User: The surface this binder covers, on a bacterial GCN5-related N-acetyltransferase, is made mostly of helix faces and the loops beside them, with greasy patches set among acidic and basic side chains. These are the two starting sequences.

Target: MALNSQNMNDNTTIRMIPGEELFLIIPLLRVLNKTIPETLLRERLSEMVGQGYQCAGLYDEGRLIGICGLWILTKYYVGKHIEPDNVVILEEYRGRGFGKRLMAWVQEYGKSQGAIASELNCYMSNERGNAFWEREGYQKIAWHLQRPIR

Starting binder: SDDDEDDEEYARLIKKILAKLAKRNPEAKEVTKLIIKVLKGNKKLAKEVIKKLEKIKNEKDANRLYYLFGLARAPPKHRKKHLKDLRKYVK

Here is the predicted structure of the unmutated complex.
Amino acid sequence: MALNSQNMNDNTTIRMIPGEELFLIIPLLRVLNKTIPETLLRERLSEMVGQGYQCAGLYDEGRLIGICGLWILTKYYVGKHIEPDNVVILEEYRGRGFGKRLMAWVQEYGKSQGAIASELNCYMSNERGNAFWEREGYQKIAWHLQRPIR
Amino acid sequence: SDDDEDDEEYARLIKKILAKLAKRNPEAKEVTKLIIKVLKGNKKLAKEVIKKLEKIKNEKDANRLYYLFGLARAPPKHRKKHLKDLRKYVK
């Protein structure tokens, strides 16, 4: 009998990262933005976790190789939705369908939490990311606008 | 009420984990006291907590302290979910 229920090529797992392990994502956050000092990232992540930030992890044989940060919010125009934030897969693992698997997991998680939509922001200059999100079925609906507070 | 009991358990579990860290790591003793004060509402101590956390040499302990510091500042609307995680953490 072939091992149909245990595909030997499927060495990856996806799970929510427990809060006490959440700070292990700092190196991957630095892949996304290497200009933010690590101490500032730790400070911000500490505040984010208190505000409800969660992060799904993609693991290859126990090694954390990708993440998808998550917010669950309710806004007047969309209702309850799940927002991917800080999505990255290590370079040597890109282009192998792992991003799609991670987003499928995220969609099922959002459904289990009562979310009826998913919304995110992607930098205009991130051509690879923008192409990925379009393939995942996201549509551009608005501009994200930023201004410093003086 | 149920909300009062949850808030008491939330604070108790955070304090319990902090106490264990302080016993195990002498470098954590001062910062755990500051985090408890933040949990009780003294949010102006946040910058001092961060300065102390940056000096913790044991990376696993520092990560745990940053996590608990985040929970100490959590708004009430997130505390039920955090309490669920804390129960698993404390065993």

What holds the two together before anything is changed?

Model: Mostly the binder's helices 3, 4 and 5. All of this is computed: the complexes are models, and every statement about binding is a forecast from them, not a measurement. In helix 4, binder Y67 lies against target G19, E20, F23 and V49, while Y66 covers F23, R42 and S46. Nearby, N63 hydrogen-bonds to R42, E59 forms a salt bridge with R42, and R73 hydrogen-bonds to S46. Helix 3 brings I50 to E43 and E54 to T39. Helix 5 brings H78 to Q51 and G52, and Y89 to E20.

User: Step 1 makes two replacements, Y67I in helix 4 and Y89F in helix 5. What happens?

Model: The modelled interaction gets weaker, so the starting design remains the current lead. I67 still touches E20 and F23 and picks up L22 and L45, but it loses Y67's contacts with G19 and V49. F89 rests on E20 just as Y89 did. A likely reason is that isoleucine has no flat ring to spread over this patch, though the pair can't be separated here.

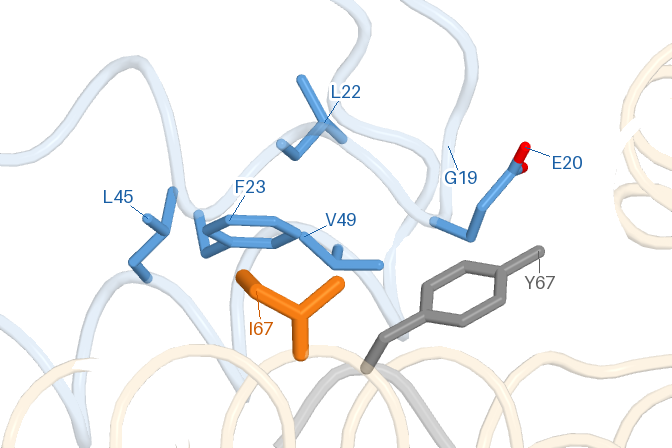
Y67I, with the old side chain in gray, the new one in orange and target residues G19, E20, L22, F23, L45 and V49 in blue. Each close-up shows one of several predicted models, with close polar atoms joined by dashes; the discussion ignores those that don't recur across predictions.

User: Step 2 goes back to the current lead and combines I50K in helix 3 with Y67R in helix 4. Does a positive charge help at either place?

Model: Not as a pair: predicted affinity decreases, and the lead is unchanged. K50 stays against E43, as I50 did. R67 keeps G19, E20 and F23 and adds a side-chain hydrogen bond to the backbone of G19, but it gives up V49. Perhaps a charged, flexible chain is a poor substitute for an aromatic ring beside F23 and V49. The contacts can't say how much each replacement contributes.

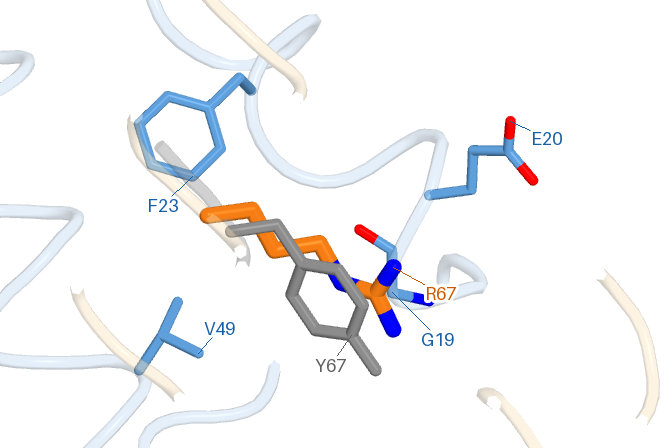
Y67R beside target residues G19, E20, F23 and V49.

User: In step 3 both replacements are in helix 5: H78K and Y89W. How do they do?

Model: This pair outperforms the current lead in silico and becomes the new lead, so K78 and W89 are carried forward. K78 keeps the side-chain hydrogen bond to the backbone of Q51 that H78 made, but no longer touches G52. W89 still rests on E20, now with a larger ring. Those contacts hardly change, so they don't explain the gain, and neither replacement can claim it alone. Y67 also shifts slightly, touching L22 in place of E20.

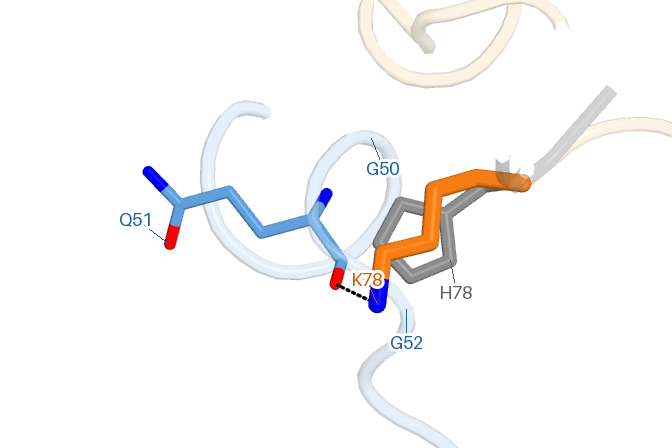
H78K beside target residues G50, Q51 and G52.

User: Step 4 builds on that lead with R64K and R73N, both in helix 4. What is the result?

Model: The double replacement underperforms in silico and is dropped. In the lead, R64 lies on E20 and forms a salt bridge with it; K64 keeps the touch but not the salt bridge. R73 hydrogen-bonds to S46 and rests on E47, whereas N73 has no steady contact with the target. Asparagine is shorter and uncharged, which may be why it can't stand in for arginine near E47. The two losses come together, so their shares are unknown.

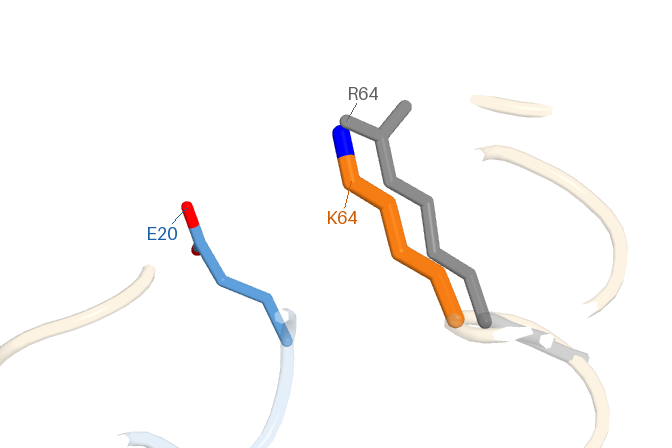
R64K beside target residue E20.

User: Step 5 swaps the character of two neighbours, N63R and R64E. What does the model make of that?

Model: The modelled interaction gets much weaker, and the lead stays as it was. N63 had touched F23 and hydrogen-bonded to R42, and R64 had paired with E20. With both replaced, the model can't place the binder with any confidence, so there are no new contacts to read. Charge offers a plausible reason: R63 would bring a positive group toward R42, and E64 a negative one toward E20. Which matters more can't be told.

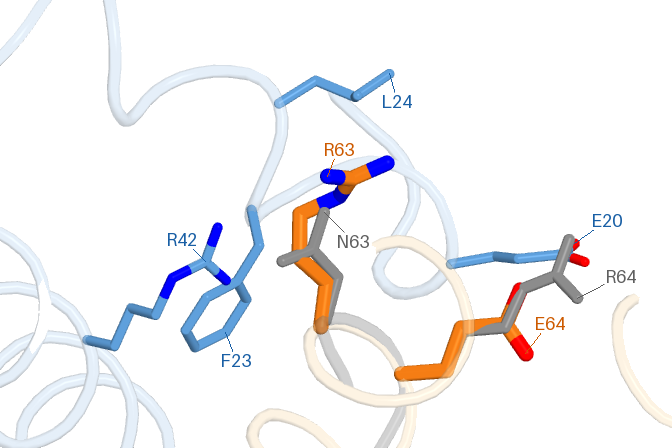
N63R and R64E, laid onto the earlier design's pose, with target residues E20, F23, L24 and R42.

User: Step 6 pairs I50K with Y66D. Is there any benefit?

Model: No, predicted affinity decreases sharply, and both replacements are set aside. Y66 covers F23, R42 and S46, and its backbone hydrogen-bonds to S46; I50 touches E43. The variant has no reliable placement, so its own contacts are unknown. Aspartate is small and charged, so it probably can't cover F23 as tyrosine does. This step alone doesn't show what K50 contributes.

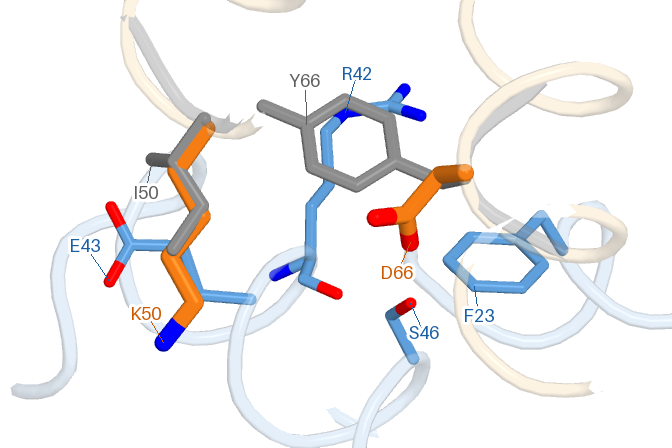
Y66D and I50K, laid onto the earlier design's pose, with target residues F23, R42, E43 and S46.

User: Step 7 makes the smaller-looking change E54D in helix 3, along with G70H in helix 4. How does the pair fare?

Model: It falls far behind the current lead in silico, so the lead is kept. E54 sits near E43, a pairing of like charges, and D54 would keep that negative charge. G70 hydrogen-bonds to S46 through its backbone. Once both are replaced, the binding arrangement is no longer predicted confidently. Histidine adds bulk where glycine has no side chain, which may crowd this close approach, but the effect of E54D isn't isolated.

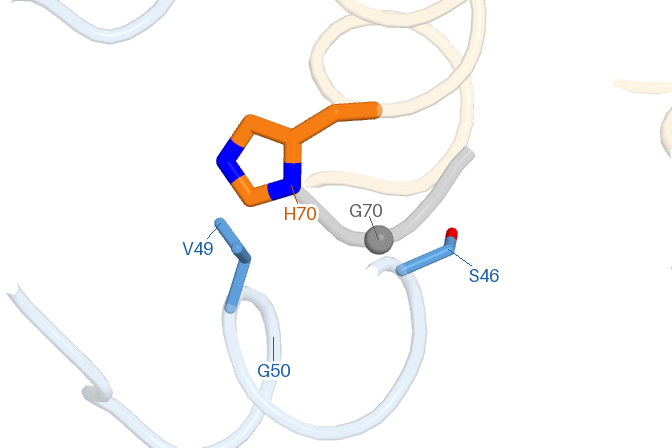
G70H beside target residues S46, V49 and G50.

User: Step 8 tests Y67I by itself on the current lead. What does it show?

Model: The modelled interaction gets weaker, and Y67 stays. In this lead Y67 touches G19, L22, F23 and V49; I67 reaches only E20 and F23. R64 also loses its contact and salt bridge with E20, although W89 gains a hydrogen bond there. With no second replacement to blame, the drop belongs to Y67I. The smaller side chain without a ring seems to cover too little of the patch.

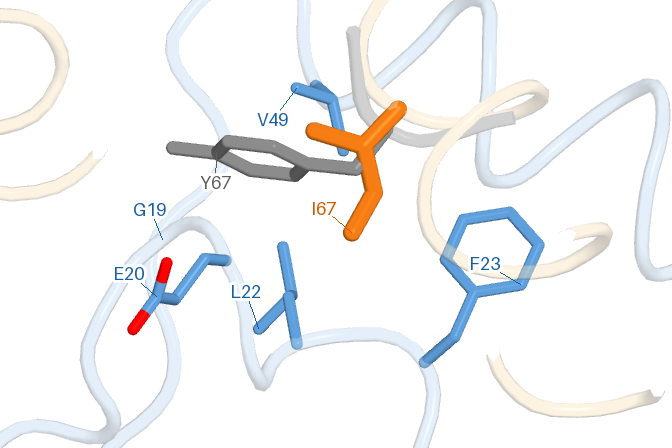
Y67I beside target residues G19, E20, L22, F23 and V49.

User: Then step 9 goes the other way in size, with Y67W. Is a bigger ring better?

Model: Not here: Y67W underperforms the current lead in silico and isn't kept. W67 holds on to G19 and F23 and adds E20, but loses L22 and V49. Nearby, R64 again loses E20, and L71 no longer touches V49. Tryptophan is aromatic but larger than tyrosine, so it may simply fit this spot less well.

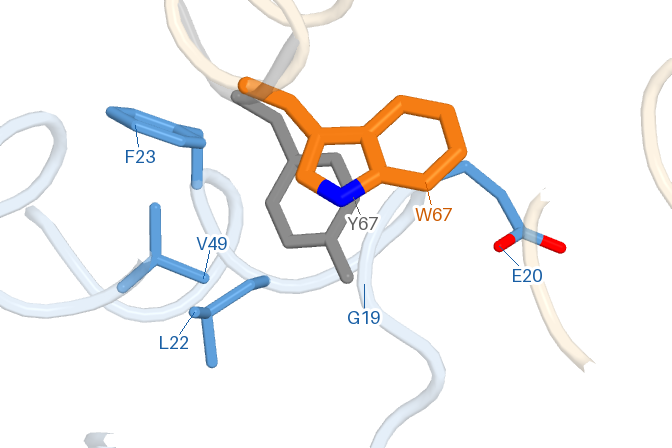
Y67W beside target residues G19, E20, L22, F23 and V49.

User: Step 10 turns to another helix 4 position, with L71Y alone. What changes?

Model: Predicted affinity decreases by a large margin, so L71 remains. The direct contact looks the same, since both L71 and Y71 rest on V49. Elsewhere, D85 loses its side-chain hydrogen bond to the backbone of G19, while H82 gains one to the backbone of G50. Tyrosine's extra bulk might disturb the fit, but the contacts don't account for so large a drop.

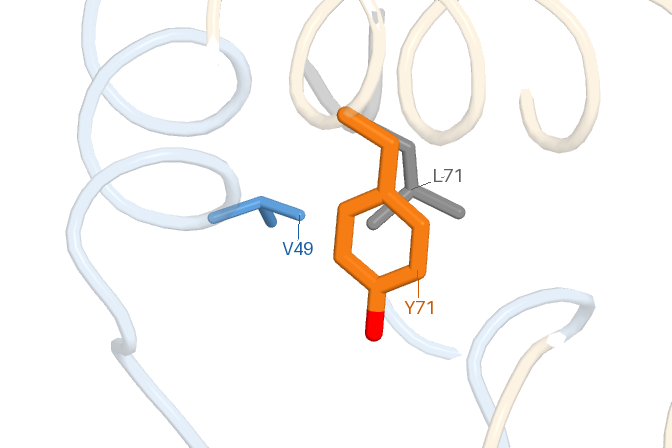
L71Y beside target residue V49.

User: Step 11 combines Y67F with K78N. Does losing the tyrosine hydroxyl matter?

Model: The pair comes out about level with the current lead, which stays in place. F67 touches the same four residues as Y67: G19, L22, F23 and V49. N78 hydrogen-bonds to the backbones of G50 and Q51, where K78 bonded to that of Q51 and also rested on it. The shared aromatic ring probably explains why position 67 keeps its contacts, though a small gain at one site could hide a small loss at the other.

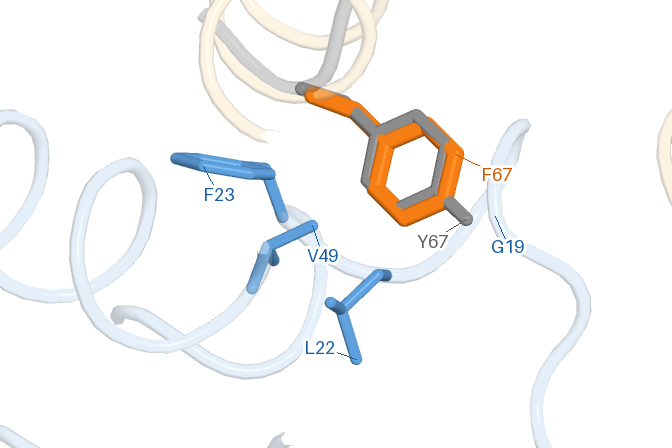
Y67F beside target residues G19, L22, F23 and V49.

User: In step 12, E54F and R73P come together. What is predicted?

Model: A much weaker interaction, so neither is carried forward. E54 had been near E43, and R73 had hydrogen-bonded to S46 and rested on E47. The model finds no dependable arrangement for the variant, leaving no contacts to compare. Proline lacks arginine's charge and reach and can disturb a helix, which makes R73P a plausible problem; E54F may contribute too.

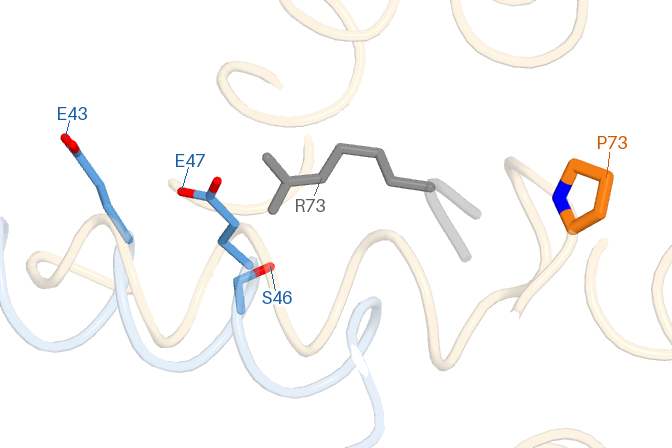
R73P, laid onto the earlier design's pose, with target residues E43, S46 and E47.

User: Step 13 replaces only I50, with histidine: I50H. Does it move the prediction?

Model: Hardly at all; it performs about the same in silico, and I50 stays in the lead. Both I50 and H50 rest on E43, and no other contact changes. That fits a side chain that swaps one modest touch for another, with histidine often uncharged near neutral pH.

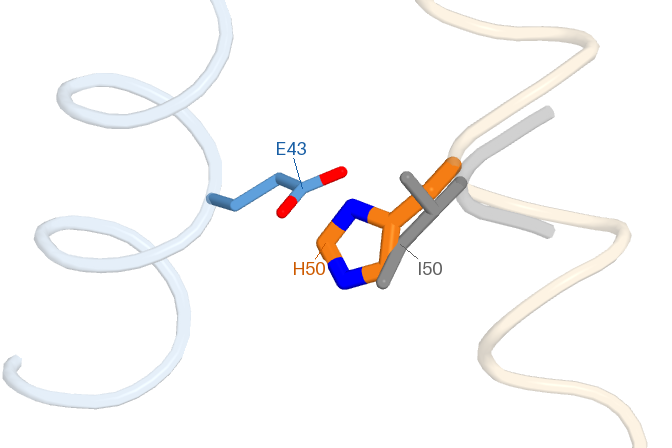
I50H beside target residue E43.

User: Step 14 pairs Y66R with R73G. Can arginine do tyrosine's job at 66?

Model: The pair doesn't manage it: the modelled interaction gets weaker, and the lead holds. R66 still touches F23 and R42, and its backbone still hydrogen-bonds to S46, but its side chain no longer rests on S46 and its charge sits close to that of R42. G73 has no steady contact, so R73's links to S46 and E47 disappear. Like charges at R42 may be part of the cost, as may the missing R73 side chain.

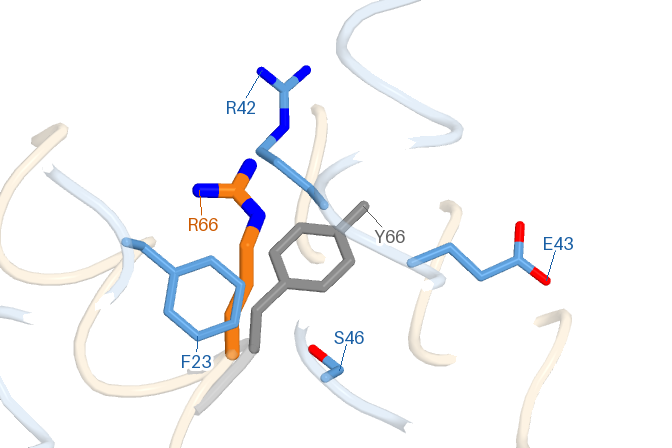
Y66R beside target residues F23, R42, E43 and S46.

User: Step 15 places I50K alone on the current lead. How does it compare?

Model: Predicted affinity increases, and K50 joins the lead. Lysine's positive charge suits the neighbourhood of acidic E43, which may help, but the modelled contact is only slight, less than I50 made. E54 now also touches T39. These contacts only partly explain the gain.

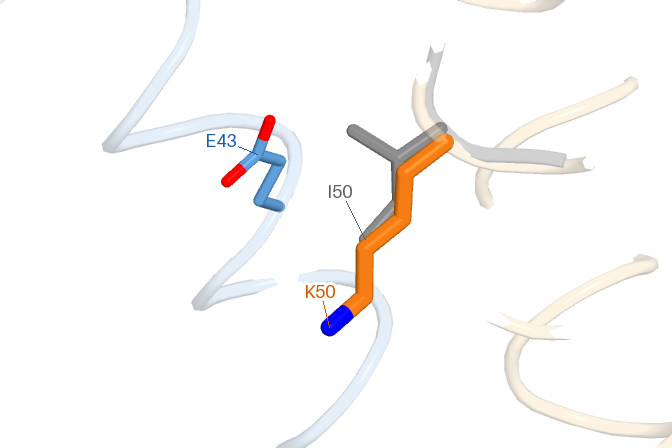
I50K beside target residue E43.

User: Which design is best overall, and what does this target seem to want from a binder?

Model: The best overall is the design carrying H78K, Y89W and I50K, predicted to bind better than the start.

Final binder: SDDDEDDEEYARLIKKILAKLAKRNPEAKEVTKLIIKVLKGNKKLAKEVKKKLEKIKNEKDANRLYYLFGLARAPPKKRKKHLKDLRKWVK

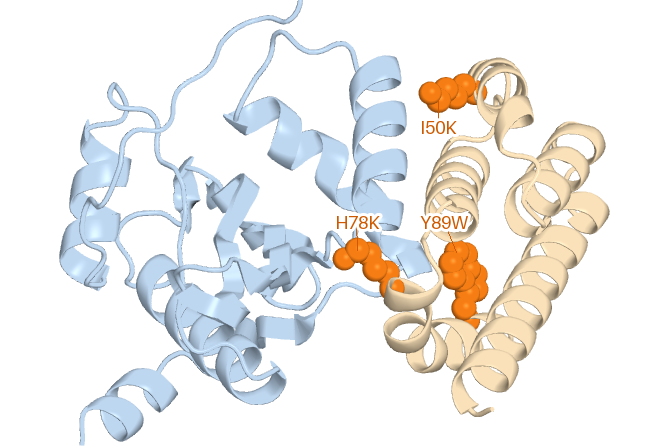
The whole final complex, with the target in pale blue, the binder in pale orange and the side chains that differ from the start as orange spheres.

The predictions favor a helix 4 that stays largely as it began. Position 67 wants a ring of tyrosine's or phenylalanine's size over G19, L22, F23 and V49: isoleucine and tryptophan each weaken the model alone, and arginine does so beside I50K. Position 66 favors tyrosine over F23, R42 and S46. Y66D is the likely culprit in step 6, since I50K alone helps on the same lead; Y66R was only tried with R73G.

Arginine looks best at 64, facing E20, and at 73, facing S46 and E47, but every test there included a second replacement. N63 and G70 also look worth keeping, with the same doubt. L71 should stay leucine, since tyrosine alone costs a great deal.

At position 50, near E43, lysine is favored, while histidine merely matches isoleucine. In helix 5, K78 and W89 are favored as a pair, without showing which one matters. E54 is best left alone for now, because both of its replacements came in pairs that failed badly in the model. The things to avoid are lost aromatic cover over F23, added bulk at tight spots, and charges that match those of R42 or E20.